The target is a DUF503 domain-containing protein: MNSLRPGEKKKNMLVGTCFLTLYIHSSISLKDKRRVVQGLCHRLRKRFPVCVAEIDYQEYWQKAGLGVAYLSNESSQIYRVLQQVVNYVDCSADVEIVDFFIEIL

The starting antibody Fv, numbered sequentially along each chain: VH: QVQLQESGAGLVKPSETLSLTCGVAGGSIGSYFSSWIRQPPGKGLEWIGEIDWGGSTIYNPSLKSRVTISVDTSKSQFSLKLSSVTAADTAVYYCARDDLELGESSSQEYWGQGTLVTVSS VL: DIQMTQSPSILSASVGDRVTITCRASQSVLGRLAWYQQKPGKAPTLVIYDVSNLQSGVPSRFSGTESGTEFTLTISSLQPDDFATYYCQQVRGFSDTFGQGTKLEIK

Co-folded model of the target and the binder:
């Protein structure tokens, strides 16, 4: 058992998040939107060591809120990786990024 | 037990279109990323592209202008067309698939046996 | 685009040897690197995914590590079944790329 002693802190553990607001111009139903969003989430999980899920606008046919999380010990790496995720999504023909923001918790 | 099998013509004339189909048995084609990879005789592996279950594709930039990958979920098949072929396109062509059901999706776990396509007049 | 360079091109070794094969990426792959084994006339088989995770059914003598953009496949005690060609693959970029391969052959 190699736990930290009382009073010791884990150092340099940072969690970054990125929230993306997406428009899905080709979608004509909730089923269409979910298919597109699920495909995008699977591609992101394949390409990046991130956690990703649809976290808002679940009831909208053409709008989705996508949450992405990344753990690192350096804030510069968090911004770099999450910006790469944004760039990847921006190159997707299936969706348009309406807005995004990156934050370190 | 997912099994993949490539099929198509083994001989293609220069300037024509190479066309291959990968049949998928023992599982559905939905929810998985499907890929084509090729290997010229005596040489290394070259990734051609992939397609997701919704039909969205990503291609190797060096081949993008000549490649089309498509999926037919009703037949559990996905296909490759490579246009304007030359002798440089002679290779063993593999279809492959990841296994998202195990939650481990970074790499191709299932491969077909491969089929040699020769480009010759 | 992320280039992968493997070394050595050919590695000669004896049964029981500890062997090491290296891939170097032209930029960070964020841990999205796999190793494949290919025997003559056969399709590649996945050995390791995400740098260090053994694929199901792969013997524990295989291991993978990384340092920066350099990735290493190690076989701790070479067995007759391990003589094959090995490829690394990055899957982080917009396209996947393979290393050029390392042929591991009997000394």
């Amino acid at each position: 058992m190699n736990s930290l002693r009382p009073g010791e802190k884990k150092k340099n553990m940072l969690v970054g998040t990125c929230f993306l607001t997406l428009y899905i111009h080709s979608s004509i139903s909730l089923k269409d939107k979910r298919r597109v969003v699920q495909g995008l989430c699977h591609r992101l999980r394949k390409r990046f060591p991130v956690c990703v899920a649809e976290i808002d606008y679940q009831e909208y046919w053409q709008k989705a809120g996508l949450g992405v999380a990344y753990l690192s010990n350096e804030s510069s790496q968090i911004y770099r990786v999450l910006q790469q995720v944004v760039n990847y999504v921006d190159c997707s023909a299936d969706v348009e990024i309406v807005d995004f923001f990156i934050e370190i918790l | 037990q997912v099994q993949l099998q490539e099929s198509g013509a083994g001989l293609v004339k220069p300037s024509e279109t190479l066309s291959l189909t990968c049949g998928v048995a023992g599982g559905s084609i939905g929810s998985y990323f499907s890929s084509w990879i090729r290997q010229p005789p005596g040489k290394g592996l070259e990734w051609i592209g992939e397609i997701d279950w919704g039909g969205s594709t990503i291609y190797n930039p060096s081949l993008k202008s000549r490649v089309t990958i498509s999926v037919d979920t009703s037949k559990s098949q996905f296909s490759l067309k490579l246009s304007s072929v030359t002798a440089a396109d002679t290779a063993v062509y593999y279809c492959a698939r990841d296994d998202l059901e195990l939650g481990e999706s970074s790499s191709q776990e299932y491969w077909g046996q491969g089929t040699l396509v020769t480009v010759s007049s | 685009d992320i280039q992968m360079t493997q070394s050595p091109s050919i590695l000669s070794a004896s049964v029981g040897d500890r062997v090491t094969i290296t891939c170097r990426a032209s930029q960070s792959v964020l841990g999205r690197l796999a190793w494949y084994q290919q025997k003559p006339g056969k399709a590649p088989t996945l050995v390791i995914y995400d740098v260090s995770n053994l694929q199901s059914g792969v013997p524990s003598r295989f291991s993978g590590t990384e340092s920066g953009t350099e990735f290493t496949l190690t076989i701790s005690s070479l067995q007759p079944d391990d003589f094959a060609t090995y490829y690394c693959q990055q899957v982080r970029g917009f396209s996947d790329t393979f290393g050029q391969g390392t042929k591991l052959e009997i000394k």

All structures here are computed, and each change in binding reflects how a structure prediction model rates that variant's interface, not a measurement.

## Round 1: VH 54 and VL 93

VH G54→R / VL G93→A is computed to be unfavorable, so the starting design remains the current lead. Both glycines hydrogen-bond through their backbones, VH G54 to target R35 and VL G93 to target R47. The variant cannot be placed reliably on the target. Side chains may crowd these close approaches, though neither edit is tested alone.

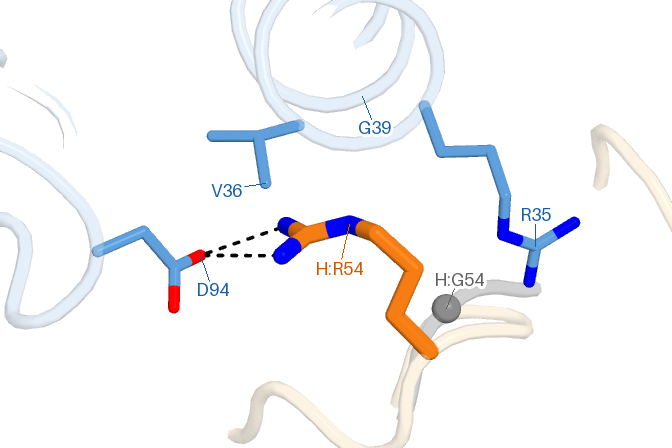
VH G54→R beside target R35, V36, G39 and D94, with the old side chain in gray, the new one in orange and target residues in blue. Each close-up shows one of several predicted models, with close polar atoms joined by dashes; the discussion ignores those that don't recur across predictions.

## Round 2: VH 33, VH 56 and VL 93

With VH F33→W / VH S56→A / VL G93→R, predicted affinity falls sharply. In the current lead, VH F33 lies against target H42, R43 and K46, while VH S56 only grazes the target. No dependable binding mode emerges for the variant. Tryptophan could be too bulky against that helix, and VL R93 would put a positive charge beside target R47.

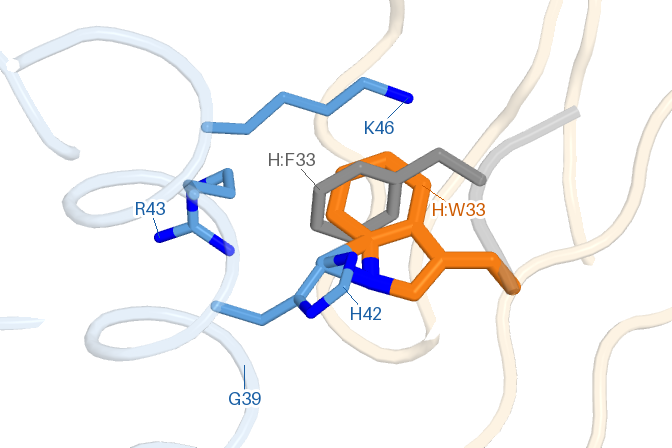
VH F33→W with target G39, H42, R43 and K46.

## Round 3: VH 50 and VL 30

VH E50→R / VL L30→F is predicted to destabilize the complex severely. VH E50, in CDR-H2, forms salt bridges with target K46 and R47, and VL L30, in CDR-L1, covers target F48, P49 and V81. The new contacts are uncertain, but reversing a charge that faces basic residues is a plausible cause. The larger ring at VL 30 may also contribute.

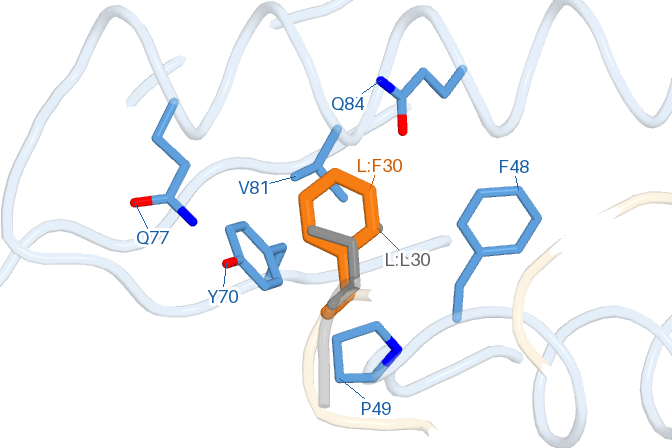
VL L30→F, overlaid on the earlier design's pose, near target F48, P49 and V81.

## Round 4: VH 33

VH F33→I is computed to be strongly favorable and becomes the current lead. This CDR-H1 isoleucine meets the same target residues as the phenylalanine: H42, R43 and K46. The gains appear around it, as the VH S31 backbone and VH D98 now hydrogen-bond to target H42, and VH D52 settles against target G39. The smaller, branched side chain probably lets the surrounding loops sit closer to the helix.

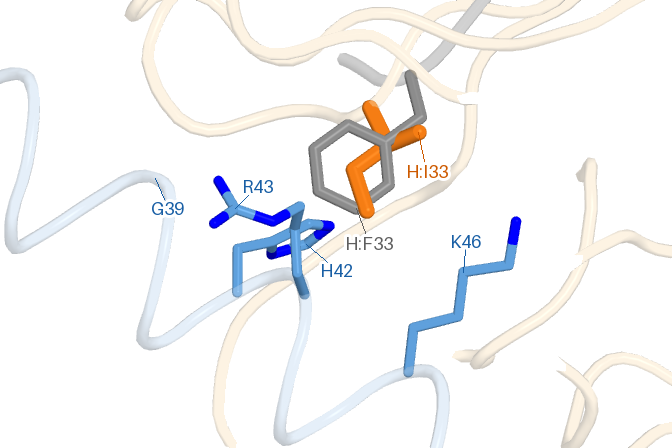
VH F33→I next to target G39, H42, R43 and K46.

## Round 5: VH 56, VL 93 and VL 94

Predicted affinity falls steeply for VH S56→T / VL G93→P / VL F94→M. The threonine gains a hydrogen bond to target D94, and the methionine keeps contact with target Y88. Proline, which has no backbone NH, trades the glycine's bond to target R47 for contact with F48 and Y88.

The rest of CDR-L3 rearranges: the backbones of VL R92 and S95 bond to target R47 in place of VL V91, and VL R92 lets go of target F48 and Q84. That reshuffling may cost more than the new contacts return.

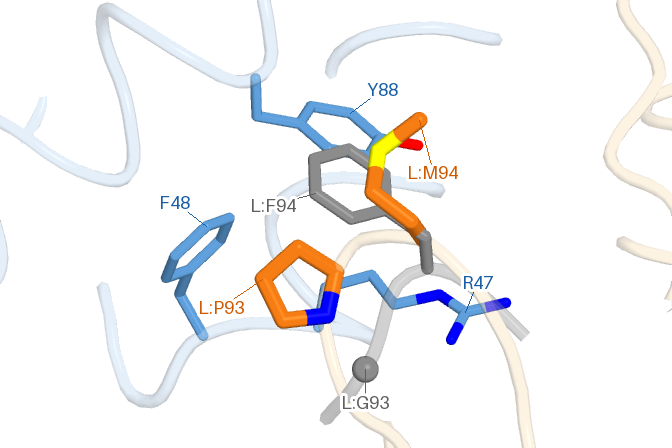
VL G93→P / VL F94→M with target R47, F48 and Y88.

## Round 6: VL 94

VL F94→H leaves predicted affinity essentially unchanged, and the current lead stays. The phenylalanine rests on target Y88, whereas the histidine only brushes target R47. Since giving up the aromatic contact costs so little, it probably contributes little in the first place.

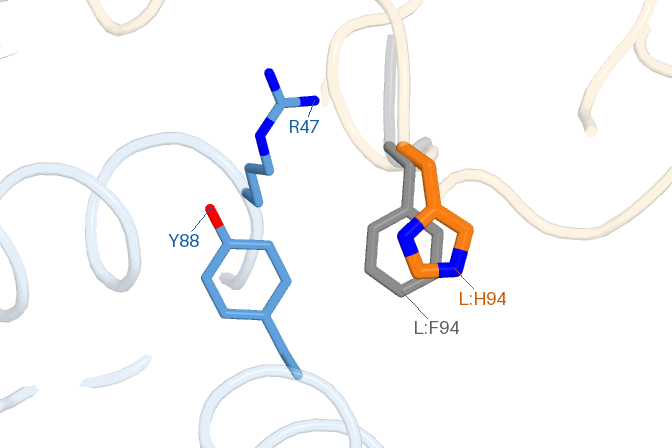
VL F94→H near target R47 and Y88.

## Round 7: VH 50

On its own, VH E50→T is computed to be highly unfavorable. Threonine is short and neutral, so it cannot replace the salt bridges to target K46 and R47, and the variant has no well-defined docking. Together with round 3, this suggests that the site needs the acid itself, and that merely avoiding a positive charge is not enough.

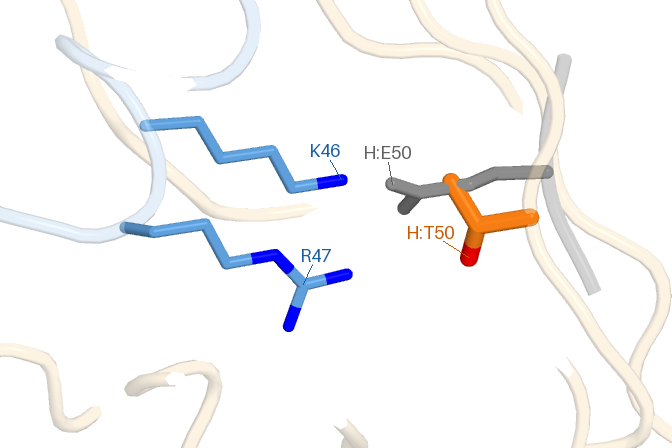
VH E50→T opposite target K46 and R47.

## Round 8: VL 30, 32 and 92

VL L30→S / VL R32→Y / VL R92→Y is predicted to destabilize the complex. The serine still touches target P49 but no longer reaches V81. VL Y32 keeps the hydrogen bond to the backbone of target F48 and loses the one to R45, while VL Y92 preserves contact with target F48 and Q84. Farther off, VH S31 loses its bond to target H42. The tyrosines thus mimic much of what the arginines do, and the loss cannot be assigned to one edit.

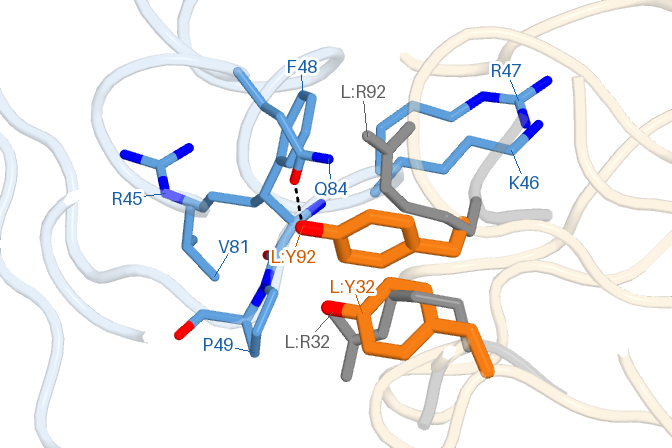
VL R32→Y / VL R92→Y around target R45, R47, F48, P49 and Q84.

## Round 9: VL 32

Predicted affinity falls a long way with VL R32→F. The CDR-L1 arginine lies along target R47, F48 and P49 and hydrogen-bonds to the backbone of R45 and F48, where the helix ends. Exposed carbonyls at a helix end generally suit a positive hydrogen-bond donor. Phenylalanine offers neither charge nor donor, which may be why the variant finds no convincing placement.

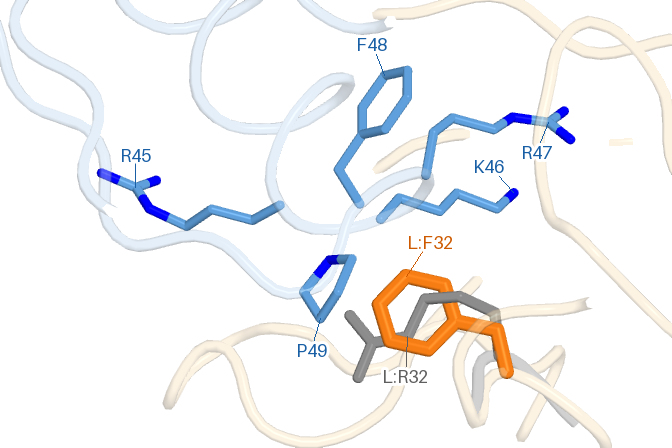
VL R32→F alongside target residues R45 to P49.

## Round 10: VL 30 and 95

VL L30→D / VL S95→D is computed to be very unfavorable. VL D30 gains a salt bridge with target R80 but gives up V81, and VL D95 adds a backbone hydrogen bond to target R47. Meanwhile VL R32 loses its bond to target R45, VL V91 leaves target K46, and VL R92 leaves target F48. Even on a basic surface, extra acids apparently do not make up for disturbed packing.

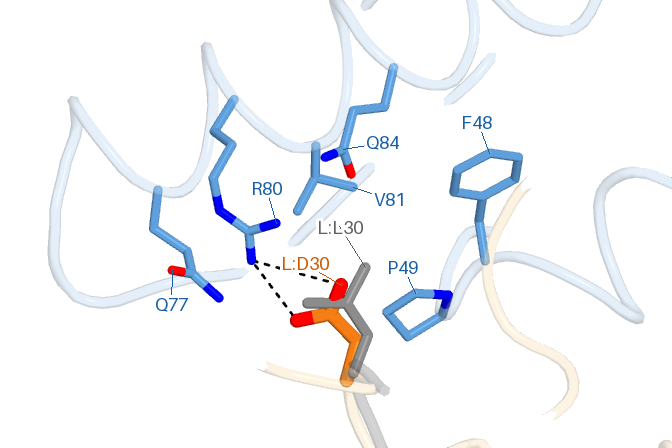
VL L30→D among target F48, P49, R80 and V81.

## Round 11: VH 50, 98 and 106

VH E50→I / VH D98→Y / VH S106→G is predicted to destabilize the complex greatly. It removes the acid paired with target K46 and R47, the CDR-H3 aspartate bonded to target H42, and a serine that skims target K46. The resulting geometry is too uncertain to read. Judging from round 7, losing VH E50 could be enough, so little can be concluded about the other edits.

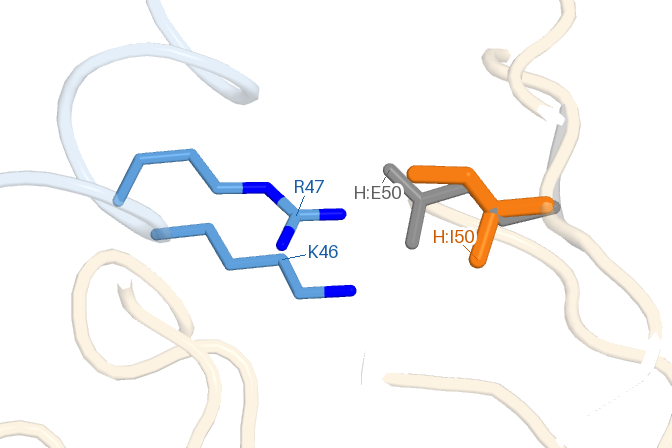
VH E50→I, superimposed on the earlier design's pose, with target K46 and R47.

## Round 12: VH 56, VL 32 and VL 95

For VH S56→Y / VL R32→W / VL S95→Y, the fall in predicted affinity is large. Both serines make only glancing contact in the current lead, whereas VL R32 is bonded to the target backbone. The variant yields no trustworthy structure of the complex. Losing the arginine is a reasonable suspect after round 9, though crowding by the new rings is also possible.

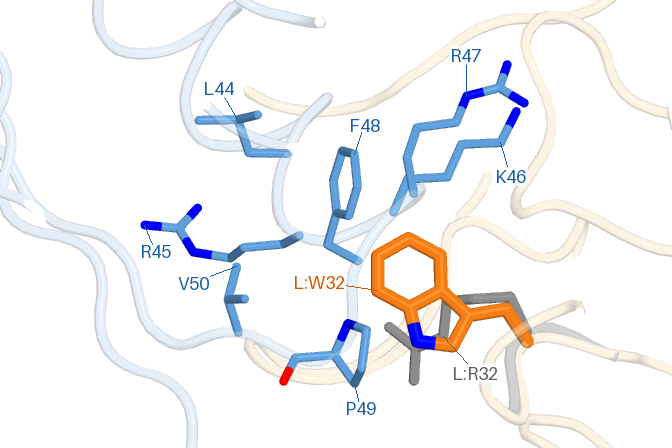
VL R32→W, laid over the earlier design's pose, beside target residues L44 to V50.

## Round 13: VH 33, VL 32 and VL 92

VH I33→Y / VL R32→S / VL R92→Y is computed to be strongly unfavorable. VH Y33 touches target R43 and K46 but not H42, and the neighboring contacts gained in round 4 disappear, consistent with a ring being too large here. VL S32 makes no persistent contact with the target. VL Y92 engages target F48, P49 and Q84, as it does in round 8.

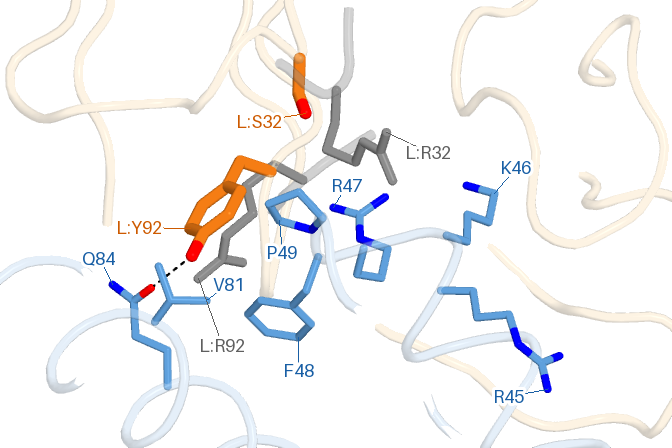
VL R32→S / VL R92→Y with target R45, R47, F48, P49 and Q84.

## Round 14: VL 32

VL R32→E makes predicted affinity fall sharply. An acid might look attractive so near target K46 and R47, but the arginine's hydrogen-bond partners are backbone groups of target R45 and F48. Glutamate cannot donate to carbonyls and would be expected to repel them. This remains an inference, because the variant's position on the target is unresolved.

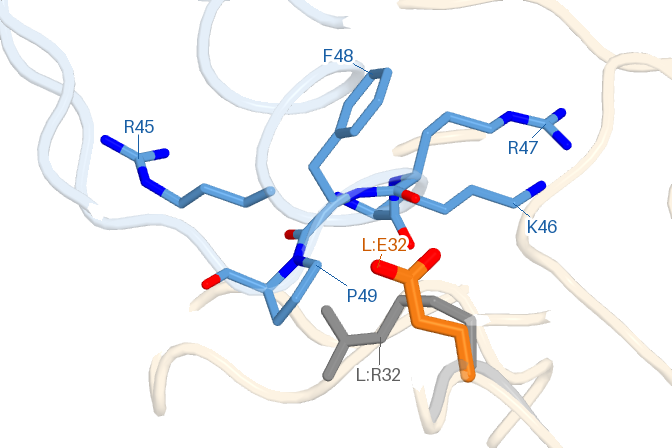
VL R32→E, placed on the earlier design's pose, near target residues R45 to P49.

## Round 15: VL 51, 94 and 95

VL V51→T / VL F94→H / VL S95→F is predicted to stabilize the complex, and all three edits enter the current lead. VL 51, in CDR-L2, has no lasting target contact before or after. VL H94 gives up target Y88, and both it and VL F95 merely graze target R47. The contacts do not explain the gain. Since the histidine alone is neutral in round 6, the other edits or the combination presumably matter.

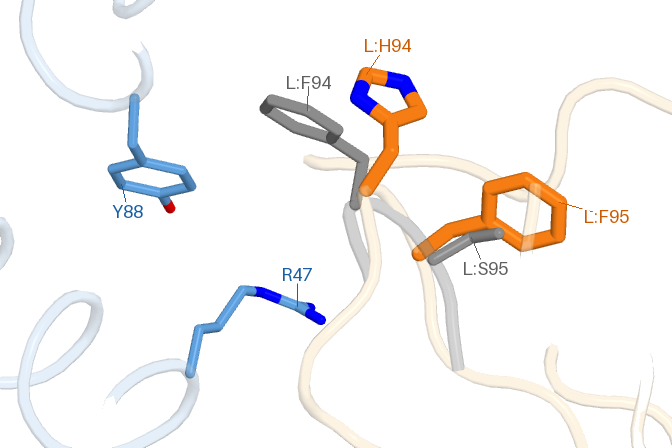
VL F94→H / VL S95→F beside target R47 and Y88.

## Round 16: VL 92

VL R92→I is computed to be highly unfavorable. Isoleucine lies against target F48 just as arginine does, so the visible changes are indirect. VL R32 loses its packing with target F48 and VH S31 its bond to target H42, while VL R32 gains a bond to the target K46 backbone and VH I58 reaches target Y88. Branching near the backbone may shift how the Fv sits, though these contacts only partly account for so large a penalty.

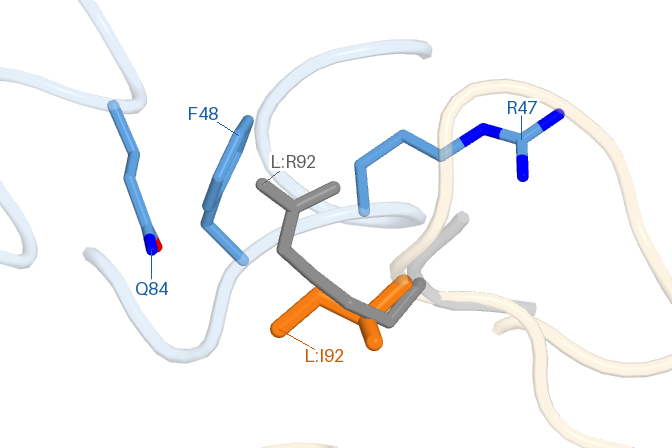
VL R92→I with target R47, F48 and Q84.

## Round 17: VH 53 and 56

Predicted affinity rises with VH W53→Y / VH S56→Q, and this CDR-H2 pair is carried into the current lead. The tyrosine keeps the tryptophan's contact with target R35 and adds Q38. The glutamine lies against target R43 and D94, which the serine hardly reaches. Both side chains combine packing surface with a polar tip, which plausibly suits this polar patch, but their separate contributions are unknown.

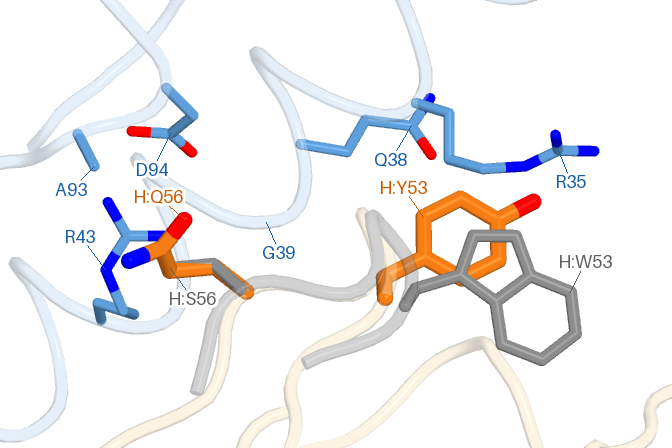
VH W53→Y / VH S56→Q among target R35, Q38, R43 and D94.

## Round 18: VH 52 and VL 91

VH D52→I / VL V91→I is predicted to destabilize the complex severely. VL I91 reproduces the valine's contacts with target K46 and R47. VH I52 still touches target G39 and R43 and removes a like-charge approach to target D94, but the salt bridge to R43 is gone. VH I33 also loses target H42 and R43, and VH Y53 loses target R35, despite some new packing elsewhere. The salt bridge may be what holds these loops against the helix.

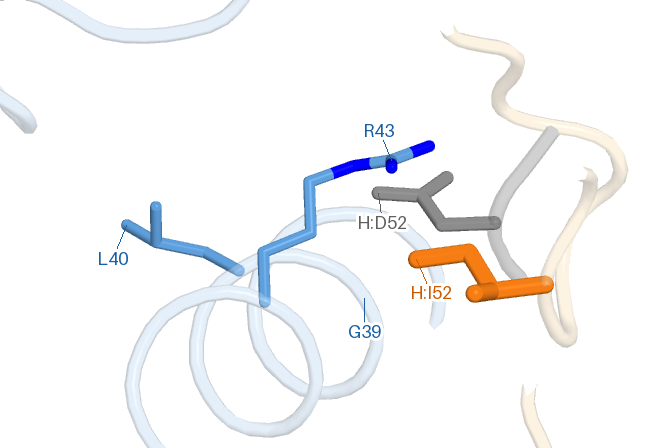
VH D52→I next to target G39, L40 and R43.

## The best design and what the target wants

The top-ranked design comes from round 17, with predicted affinity far above that of the start. It carries VH F33→I / VH W53→Y / VH S56→Q / VL V51→T / VL F94→H / VL S95→F, and its interface is modelled with confidence.

Its sequence: VH: QVQLQESGAGLVKPSETLSLTCGVAGGSIGSYISSWIRQPPGKGLEWIGEIDYGGQTIYNPSLKSRVTISVDTSKSQFSLKLSSVTAADTAVYYCARDDLELGESSSQEYWGQGTLVTVSS VL: DIQMTQSPSILSASVGDRVTITCRASQSVLGRLAWYQQKPGKAPTLVIYDTSNLQSGVPSRFSGTESGTEFTLTISSLQPDDFATYYCQQVRGHFDTFGQGTKLEIK

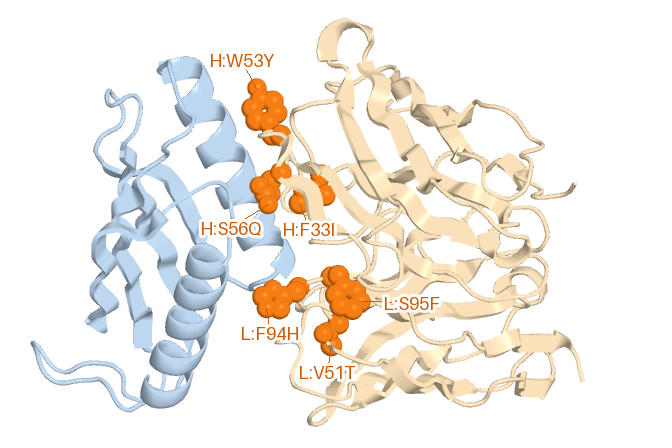
The whole final complex, with the target in pale blue, the binder in pale orange and side chains that differ from the start as orange spheres.

The predictions favor precisely placed acids facing the target's basic helix. VH E50 and VL D96 pair with target K46 and R47, VH D52 pairs with target R43, and VH D98 hydrogen-bonds to target H42. The evidence is firmest for VH E50, the only one of these edited alone. Among them, VH 33 does best as a compact hydrophobe, with isoleucine well ahead of phenylalanine.

Where the helix runs into target F48 and P49, the predictions favor arginine at VL 32 and VL 92. Every variant replacing either ranks lower, although VL R32 shows only packing in the final model, so its hydrogen bonds may not be the whole explanation. Combined edits also suggest keeping leucine at VL 30 against target P49 and V81, and glycine at VL 93 for its backbone bond to target R47.

There is more freedom at the edges, where tyrosine and glutamine at VH 53 and 56 are favored together and VL 94 accepts histidine. The changes to avoid, by these predictions, are removing the paired acids, putting an aromatic ring at VH 33, replacing VL R32 or R92, and adding charge at the expense of existing packing.